User: An aspartate sits on a helix beside a hydrophobic patch in my target, a DUF3168 domain-containing protein from Erysipelotrichaceae. How does this antibody Fv meet that surface?

Target: MTAEKIVYDHLVKSMSVPVSFERFSKDPERFIIIERVGGSITGHIEKASFAIQSYAESMFEACELNGLVREAMTDLIQSDLVSSVDLDSDYNWTDEETKKFRYQGIYDLVLFI

Starting Fv: VH: QVQLQESGPGLVKPSETLSLTCTVSGFSVSLGFWHWVRQAPGKGLEWLGVIYQFGQTSYNTPFTSRLTISVDTSKNQFSLKLSSVTAADTAVYYCAREFSQVIDHWGQGTLVTVSS VL: EIVLTQSPDFQSVTPKEKVTITCRASQSVRKRLHWYQQKPDQSPKLLIKHATTLASGIPSRFSGSGSGTDFTLTINSLEAEDAATYYCQQTDDMIVTFGQGTKLEIK

Co-folded model of the target and the binder:
Amino acid sequence: MTAEKIVYDHLVKSMSVPVSFERFSKDPERFIIIERVGGSITGHIEKASFAIQSYAESMFEACELNGLVREAMTDLIQSDLVSSVDLDSDYNWTDEETKKFRYQGIYDLVLFI
Amino acid sequence: QVQLQESGPGLVKPSETLSLTCTVSGFSVSLGFWHWVRQAPGKGLEWLGVIYQFGQTSYNTPFTSRLTISVDTSKNQFSLKLSSVTAADTAVYYCAREFSQVIDHWGQGTLVTVSS
Amino acid sequence: EIVLTQSPDFQSVTPKEKVTITCRASQSVRKRLHWYQQKPDQSPKLLIKHATTLASGIPSRFSGSGSGTDFTLTINSLEAEDAATYYCQQTDDMIVTFGQGTKLEIK
């Protein structure tokens, strides 16, 4: 079981919008992209960092979706394999000229492997 | 801010279909998973079923042949239809939102009586 | 079907006492066990999610513990307003189930 699988399965079960590691061929109105952005393993402990991207048709909707992602990610501690989940930062990451509204949260996880 | 409100007839005749609508405000129905739960007078909570975003449903075993849950995104509503009702279906019916794998908001409930 | 058995079914309690309610699952539900409070003529209200996490707006006198099959809801200093029926719920299985309920009354 990888950290990616743990996060993906949790978000799919928690969120009612599409969740993927890769961009969709045709974007839904609202969706979430997961990106592993770092990590390390020492002994039986994995530290993993994820960018969780919330896409929507407006910046306000992207911000709202990001808030729901934050709530769901906090609940990931319910997994016996996850010892902590910390939000490092979140911010808008959308160039309004491109019409791609996106909010991003960076999460640091500590897992037992 | 999230509010759920059940509506529909309070009295249904035996053998007919019980039909209820839940109106969701302060939250998009496309962002949650939607449950129906009922409670017979003086009894405990009985889970009926859930609908997920893409129309997939999960129904409690006794209801699989009689229960339909559906969503209307244009009206921000979801609904319950329970066919072939009997007096045993008399209960308070609650609609509820699931988010992050837990039911966190409930409607106020509506009593439906099945009687001739 | 996962059966949840609560204990006790009923308890008459004195204000300021510590109250403990248990919920036992017929098989492991991991931490996917939640607690609800229902006052007379009201809808249920979420108290504890994922076995141990206090829901938003819930007083800190409520706490939850357990994992697997044995779970406990604790009210550390009972208040009169806590007179209600309490339900556990599991969401580990595709078929959601509730415990039979525990009614607390004030002496």

Reply: That aspartate is target D75, numbering each chain sequentially rather than by an antibody scheme. It forms a salt bridge with light-chain K49 and a hydrogen bond with heavy-chain S100. Heavy-chain F99 rests on target M15, L68 and E71, while CDR-H1 runs along target S16. Every statement about binding here comes from a prediction of the interface, so structures and outcomes are computed, not measured. Each mutant is compared with the reference, the best design so far.

User: So if I introduce F to L at heavy-chain position 27 and K to Y at light-chain position 31, does binding go down?

Reply: Yes, predicted binding drops. Heavy-chain F27 lies against target L68, whereas light-chain K31 only grazes target Q78 and D80. The mutant cannot be placed reliably on the target. Losing the ring against the leucine may matter, but the two mutations aren't separated.

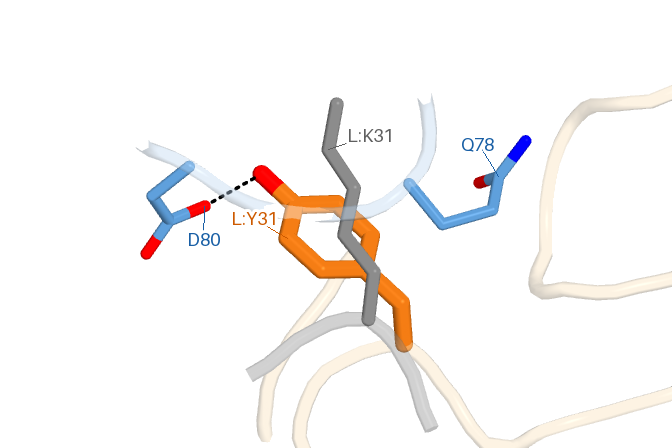
K to Y at light-chain position 31, with the old side chain gray, the new one orange, and target Q78 and D80 blue. These views use one predicted model apiece and draw its polar contacts as dashes; some don't hold up in repeat predictions, and the text doesn't count them.

User: Can you tell me whether R to Y at light-chain position 32 improves or worsens binding?

Reply: It worsens it, in the prediction. This CDR-L1 arginine is close to target K13, so removing its positive charge might seem helpful. Yet the mutant has no dependable pose, and the contacts don't explain the loss.

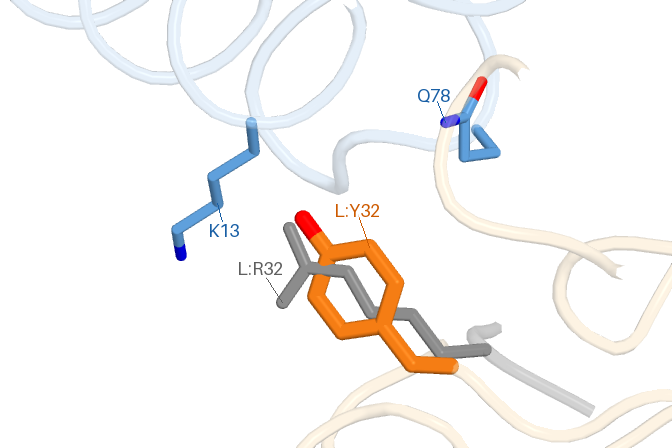
R to Y at light-chain position 32, with target K13 and Q78.

User: Is M to L at light-chain position 94 a neutral change as far as binding goes?

Reply: No, it's predicted to be detrimental. The methionine, in CDR-L3, makes no consistent contact with the target, and the mutant's placement is uncertain. An indirect effect on loop shape is possible, but no contact shows it.

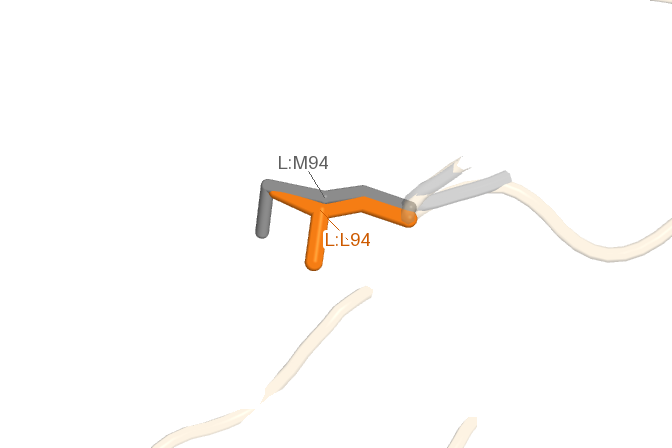
M to L at light-chain position 94, overlaid on the reference pose, with no target residue near enough to draw.

User: Relative to the reference, would E to H at heavy-chain position 98 with S to L at heavy-chain position 100 be expected to raise or lower binding?

Reply: Lower it, most likely. Both are in CDR-H3. Heavy-chain E98 just brushes target K13, while S100 pairs its backbone with that of target S14 and hydrogen-bonds to target D75. No clear pose emerges for the mutant. Leucine adds bulk and lacks a hydroxyl, a plausible cost, though the histidine may contribute.

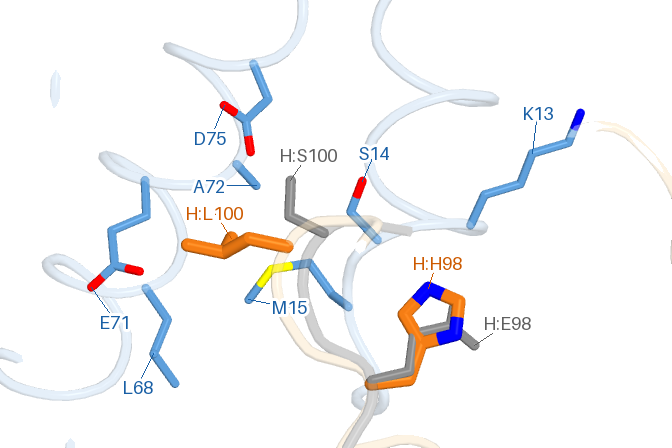
Heavy-chain E to H at position 98 and S to L at position 100, overlaid on the reference pose, with target K13, S14 and D75.

User: Statement: I to P at light-chain position 95 would impair recognition of the target. True?

Reply: Not true; predicted recognition improves greatly, and this mutant becomes the reference. Neither residue keeps contact with the target, and the differences appear in the heavy chain. There, L31 now makes a backbone-to-backbone hydrogen bond with target S16, while G32 loses its bond to target S16, Q53 its bond to target V17, and F54 its contact with target P18. Proline is common at this spot in kappa CDR-L3 loops and restricts the backbone, so it may help by setting the loop's shape beside the heavy chain.

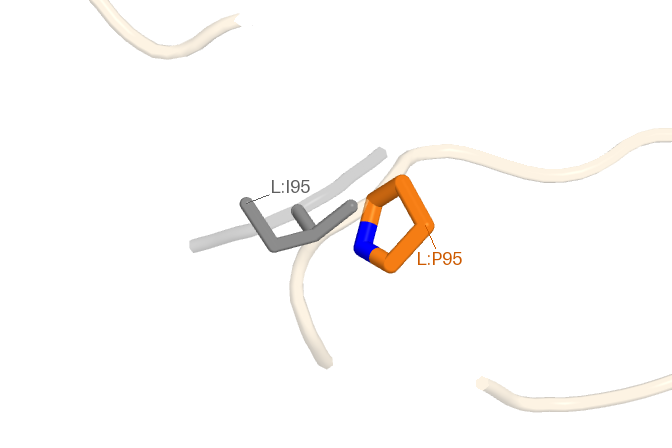
I to P at light-chain position 95, with no target residue near enough to draw.

User: How does the mutant with K to I at light-chain position 49 stack up against the reference on binding?

Reply: Far behind it, as modelled. Although it belongs to the framework, light-chain K49 supplies the salt bridge to target D75. Isoleucine cannot pair with a carboxylate, which probably explains why the mutant finds no convincing pose.

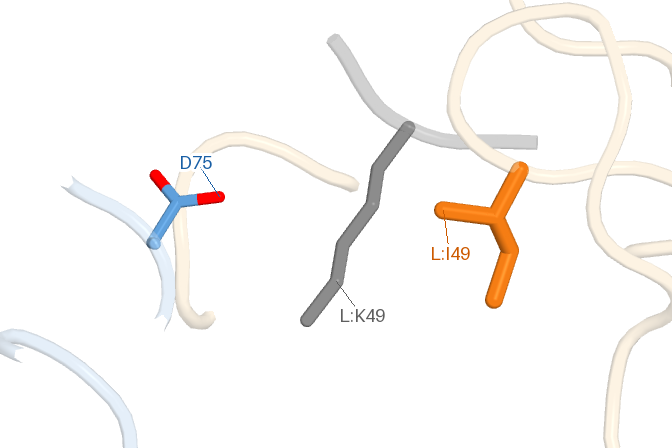
K to I at light-chain position 49, with target D75.

User: So if I introduce G to F at heavy-chain position 32 and H to Y at light-chain position 50, does binding go down?

Reply: No, predicted binding goes up sharply, and both mutations enter the reference. The glycine hardly reaches target S16, but heavy-chain F32 settles against target L68. In CDR-L2, light-chain Y50 lies against target D75 and Q78 as the histidine does, without its hydrogen bond to Q78. Heavy-chain F27 also gains contact with target E64, and heavy-chain S30 loses a hydrogen bond to target R30. Covering the hydrophobic leucine with a ring is an appealing explanation, but neither mutation is isolated.

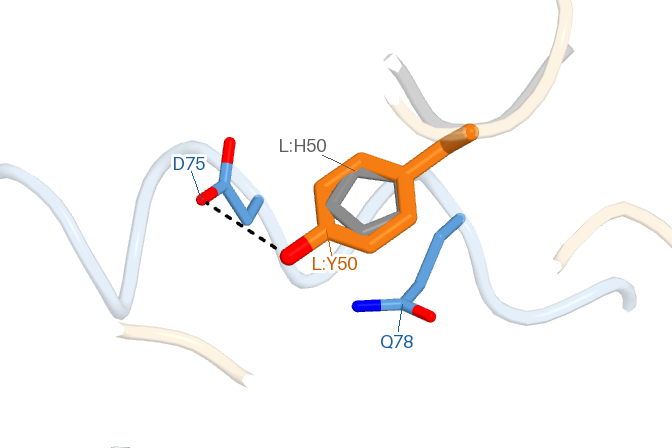
H to Y at light-chain position 50, with target D75 and Q78.

User: Can you tell me whether S to Y at heavy-chain position 100, with Y to H at light-chain position 50, improves or worsens binding?

Reply: It worsens predicted binding severely. Both reference residues touch target D75, and the serine also bonds to the backbone of target S14. The mutant gives no trustworthy pose. A tyrosine may be too large for the serine's place, though this pair alone can't assign the loss.

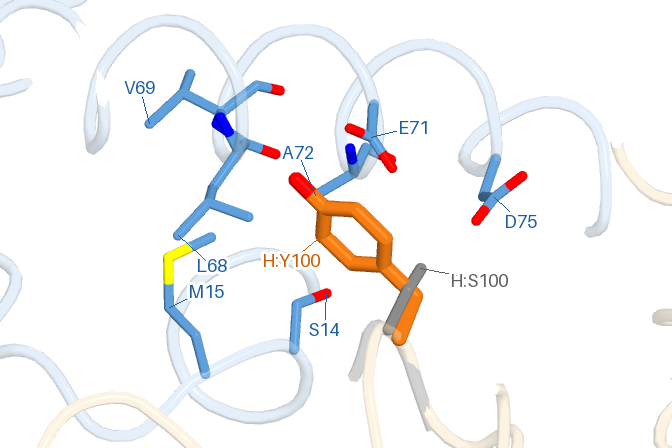
S to Y at heavy-chain position 100, overlaid on the reference pose, with target S14, M15, A72 and D75.

User: Is S to K at heavy-chain position 100 a neutral change for binding?

Reply: No, it's predicted to be highly detrimental. Lysine could in principle pair with target D75, but no reliable complex results. The serine's backbone bond to target S14 holds this position close to the surface, probably leaving too little room for a long side chain, even one of complementary charge.

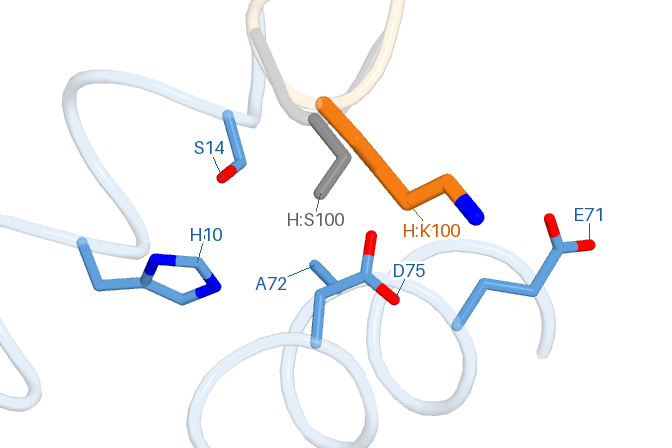
S to K at heavy-chain position 100, with target H10, S14, E71 and D75.

User: Would F to P at heavy-chain position 99, S to K at heavy-chain position 100 and Y to H at light-chain position 50 together be expected to raise or lower binding?

Reply: Lower it, most likely, and by a lot. In the reference, heavy-chain F99 spans target M15, L68, E71 and A72, and the other two residues meet target D75. The mutant's pose is unresolved. Proline would cover less surface and could bend CDR-H3, but the lysine is already very costly alone, so proline's share is unknown.

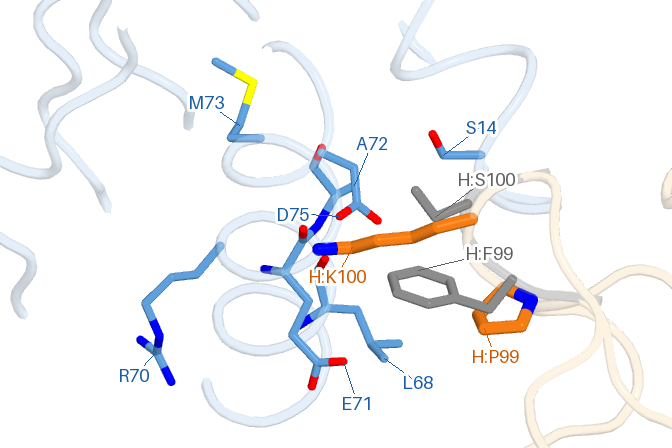
Heavy-chain F to P at position 99 and S to K at position 100, overlaid on the reference pose, with target S14, L68, E71 and D75.

User: Statement: S to Y at heavy-chain position 100, by itself, would impair recognition. True?

Reply: True, predicted recognition is badly impaired. Even with light-chain Y50 retained, there is no dependable pose to replace the serine's bonds to target S14 and D75. Tyrosine has a hydroxyl too, so that group alone isn't enough. Leucine, lysine and tyrosine are all larger than serine, which points to a tight space.

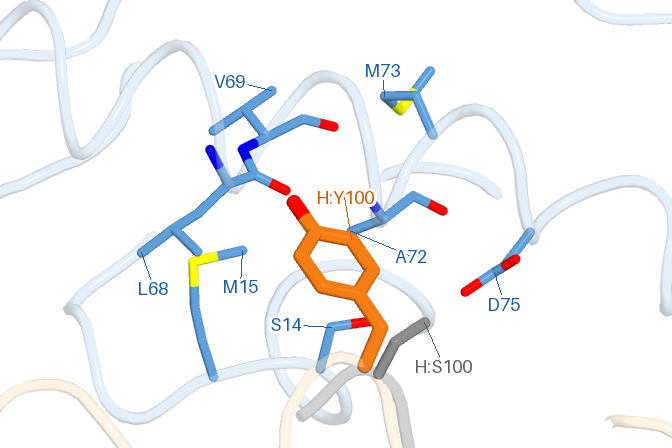
S to Y at heavy-chain position 100, overlaid on the reference pose, with target S14, L68, A72 and D75.

User: How does the mutant with F to E at heavy-chain position 99 stack up against the reference?

Reply: Far behind it in predicted binding. The ring that covers target M15, L68 and A72 is gone, and the mutant can't be positioned with confidence. Glutamate would bring a charge onto a mostly nonpolar patch, next to the like charge of target E71, and both effects are probably unfavorable.

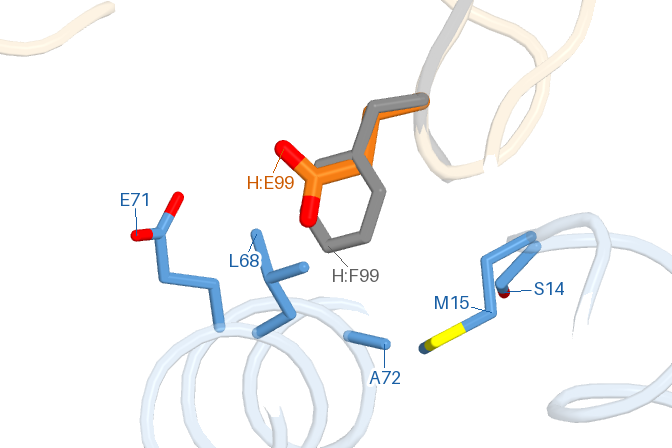
F to E at heavy-chain position 99, overlaid on the reference pose, with target M15, L68, E71 and A72.

User: So if I introduce F to M at position 32 and F to W at position 33, both heavy-chain, does binding go down?

Reply: Yes, computed binding drops steeply. Heavy-chain M32 still meets target L68, and W33 keeps the contacts with target M15 and S16 while adding target K13. Heavy-chain F27, however, loses touch with target E64. That hints at a shift in CDR-H1, but such modest changes don't fully explain the drop or show which mutation causes it.

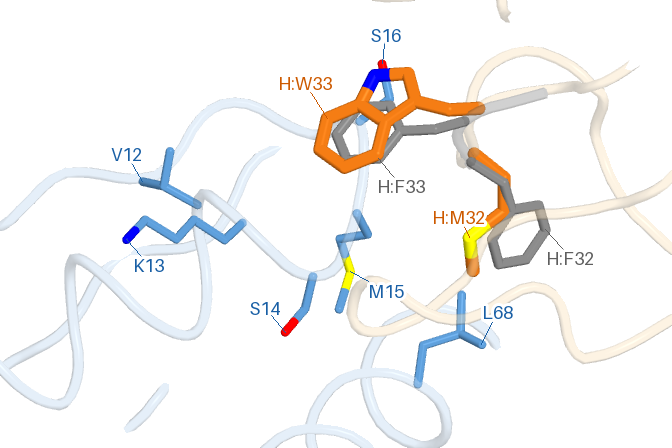
Heavy-chain F to M at position 32 and F to W at position 33, with target K13, M15, S16 and L68.

User: Take F to Y at heavy-chain position 32, F to E at heavy-chain position 99 and Y to H at light-chain position 50. Does that improve or worsen binding?

Reply: It worsens it greatly, by prediction. The Fv takes a different pose: heavy-chain position 32 moves from target L68 to P18, and light-chain position 50 from target D75 and Q78 to L68. Heavy-chain E99 lies away from the hydrophobic patch, touching target V17 and forming a salt bridge with target R30. That bridge apparently doesn't repay the loss of the original fit, consistent with the glutamate's cost alone.

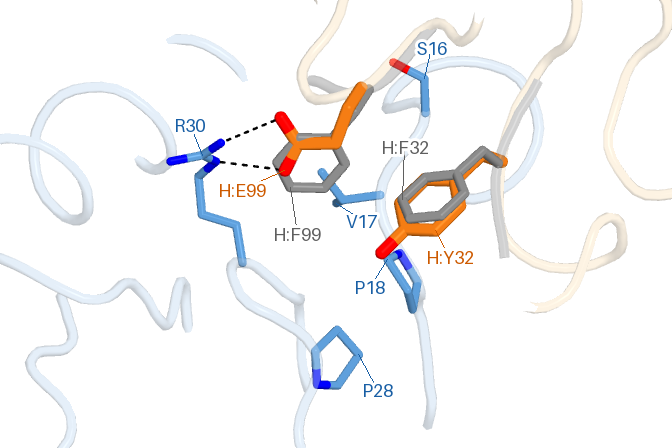
Heavy-chain F to Y at position 32 and F to E at position 99, with the reference laid onto the mutant's pose beside target V17, P18 and R30.

User: Is the combination of Y to R at heavy-chain position 52, R to W at light-chain position 32 and Y to H at light-chain position 50 neutral for binding?

Reply: No, it's predicted to be beneficial, and all three mutations pass into the reference. Heavy-chain R52, in CDR-H2, grazes target S16, where the tyrosine has no lasting contact. Light-chain W32 removes the positive charge near target K13 and lightly touches target Q78, while light-chain H50 keeps the contacts with target D75 and Q78. Charge relief may help, but tyrosine at light-chain position 32 also removes that charge and fares worse in the starting Fv. No single mutation can take the credit.

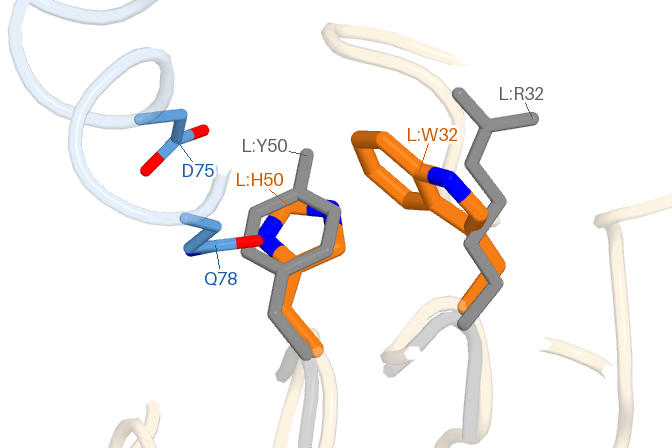
Light-chain R to W at position 32 and Y to H at position 50, with target D75 and Q78.

User: Relative to the reference, would Q to S at heavy-chain position 53 be expected to raise or lower binding?

Reply: Neither; predicted binding is about unchanged, so the reference keeps its glutamine. That CDR-H2 residue leans on target S16, while serine only skims target M15 and S16. The longer side chain seems to add little.

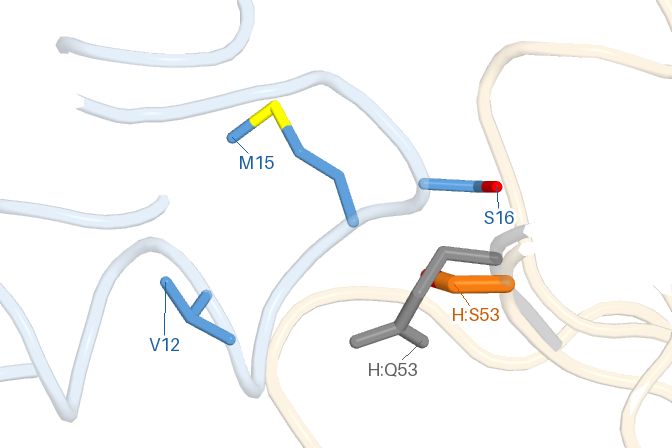
Q to S at heavy-chain position 53, with target V12, M15 and S16.

User: Which design comes out best overall?

Reply: The one carrying heavy-chain G to F at position 32 and Y to R at position 52, with light-chain R to W at position 32 and I to P at position 95. Light-chain position 50 is back to its original histidine. Its modelled interface is confident, and its predicted binding is far better than the starting Fv's.

Its sequence: VH: QVQLQESGPGLVKPSETLSLTCTVSGFSVSLFFWHWVRQAPGKGLEWLGVIRQFGQTSYNTPFTSRLTISVDTSKNQFSLKLSSVTAADTAVYYCAREFSQVIDHWGQGTLVTVSS VL: EIVLTQSPDFQSVTPKEKVTITCRASQSVRKWLHWYQQKPDQSPKLLIKHATTLASGIPSRFSGSGSGTDFTLTINSLEAEDAATYYCQQTDDMPVTFGQGTKLEIK

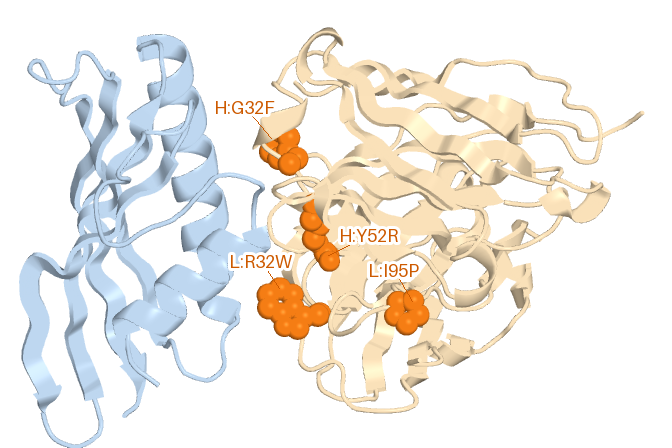
The whole final complex, with the target pale blue, the Fv pale orange and the side chains that differ from the start as orange spheres.

User: What does this target want from a binder?

Reply: The predictions favor hydrophobic cover for target M15 and L68, supplied by phenylalanines at heavy-chain positions 27, 32, 33 and 99. They favor polar partners for target D75: a positive lysine at light-chain position 49 and a small serine at heavy-chain position 100, with histidine or tyrosine alongside at light-chain position 50. Backbone hydrogen bonds join heavy-chain S100 to target S14 and heavy-chain L31 to target S16. Away from the contacts, proline is strongly preferred to isoleucine at light-chain position 95.

They disfavor bulk at heavy-chain position 100, an acid at heavy-chain position 99, loss of the salt bridge to target D75, and the methionine and tryptophan pair at heavy-chain positions 32 and 33.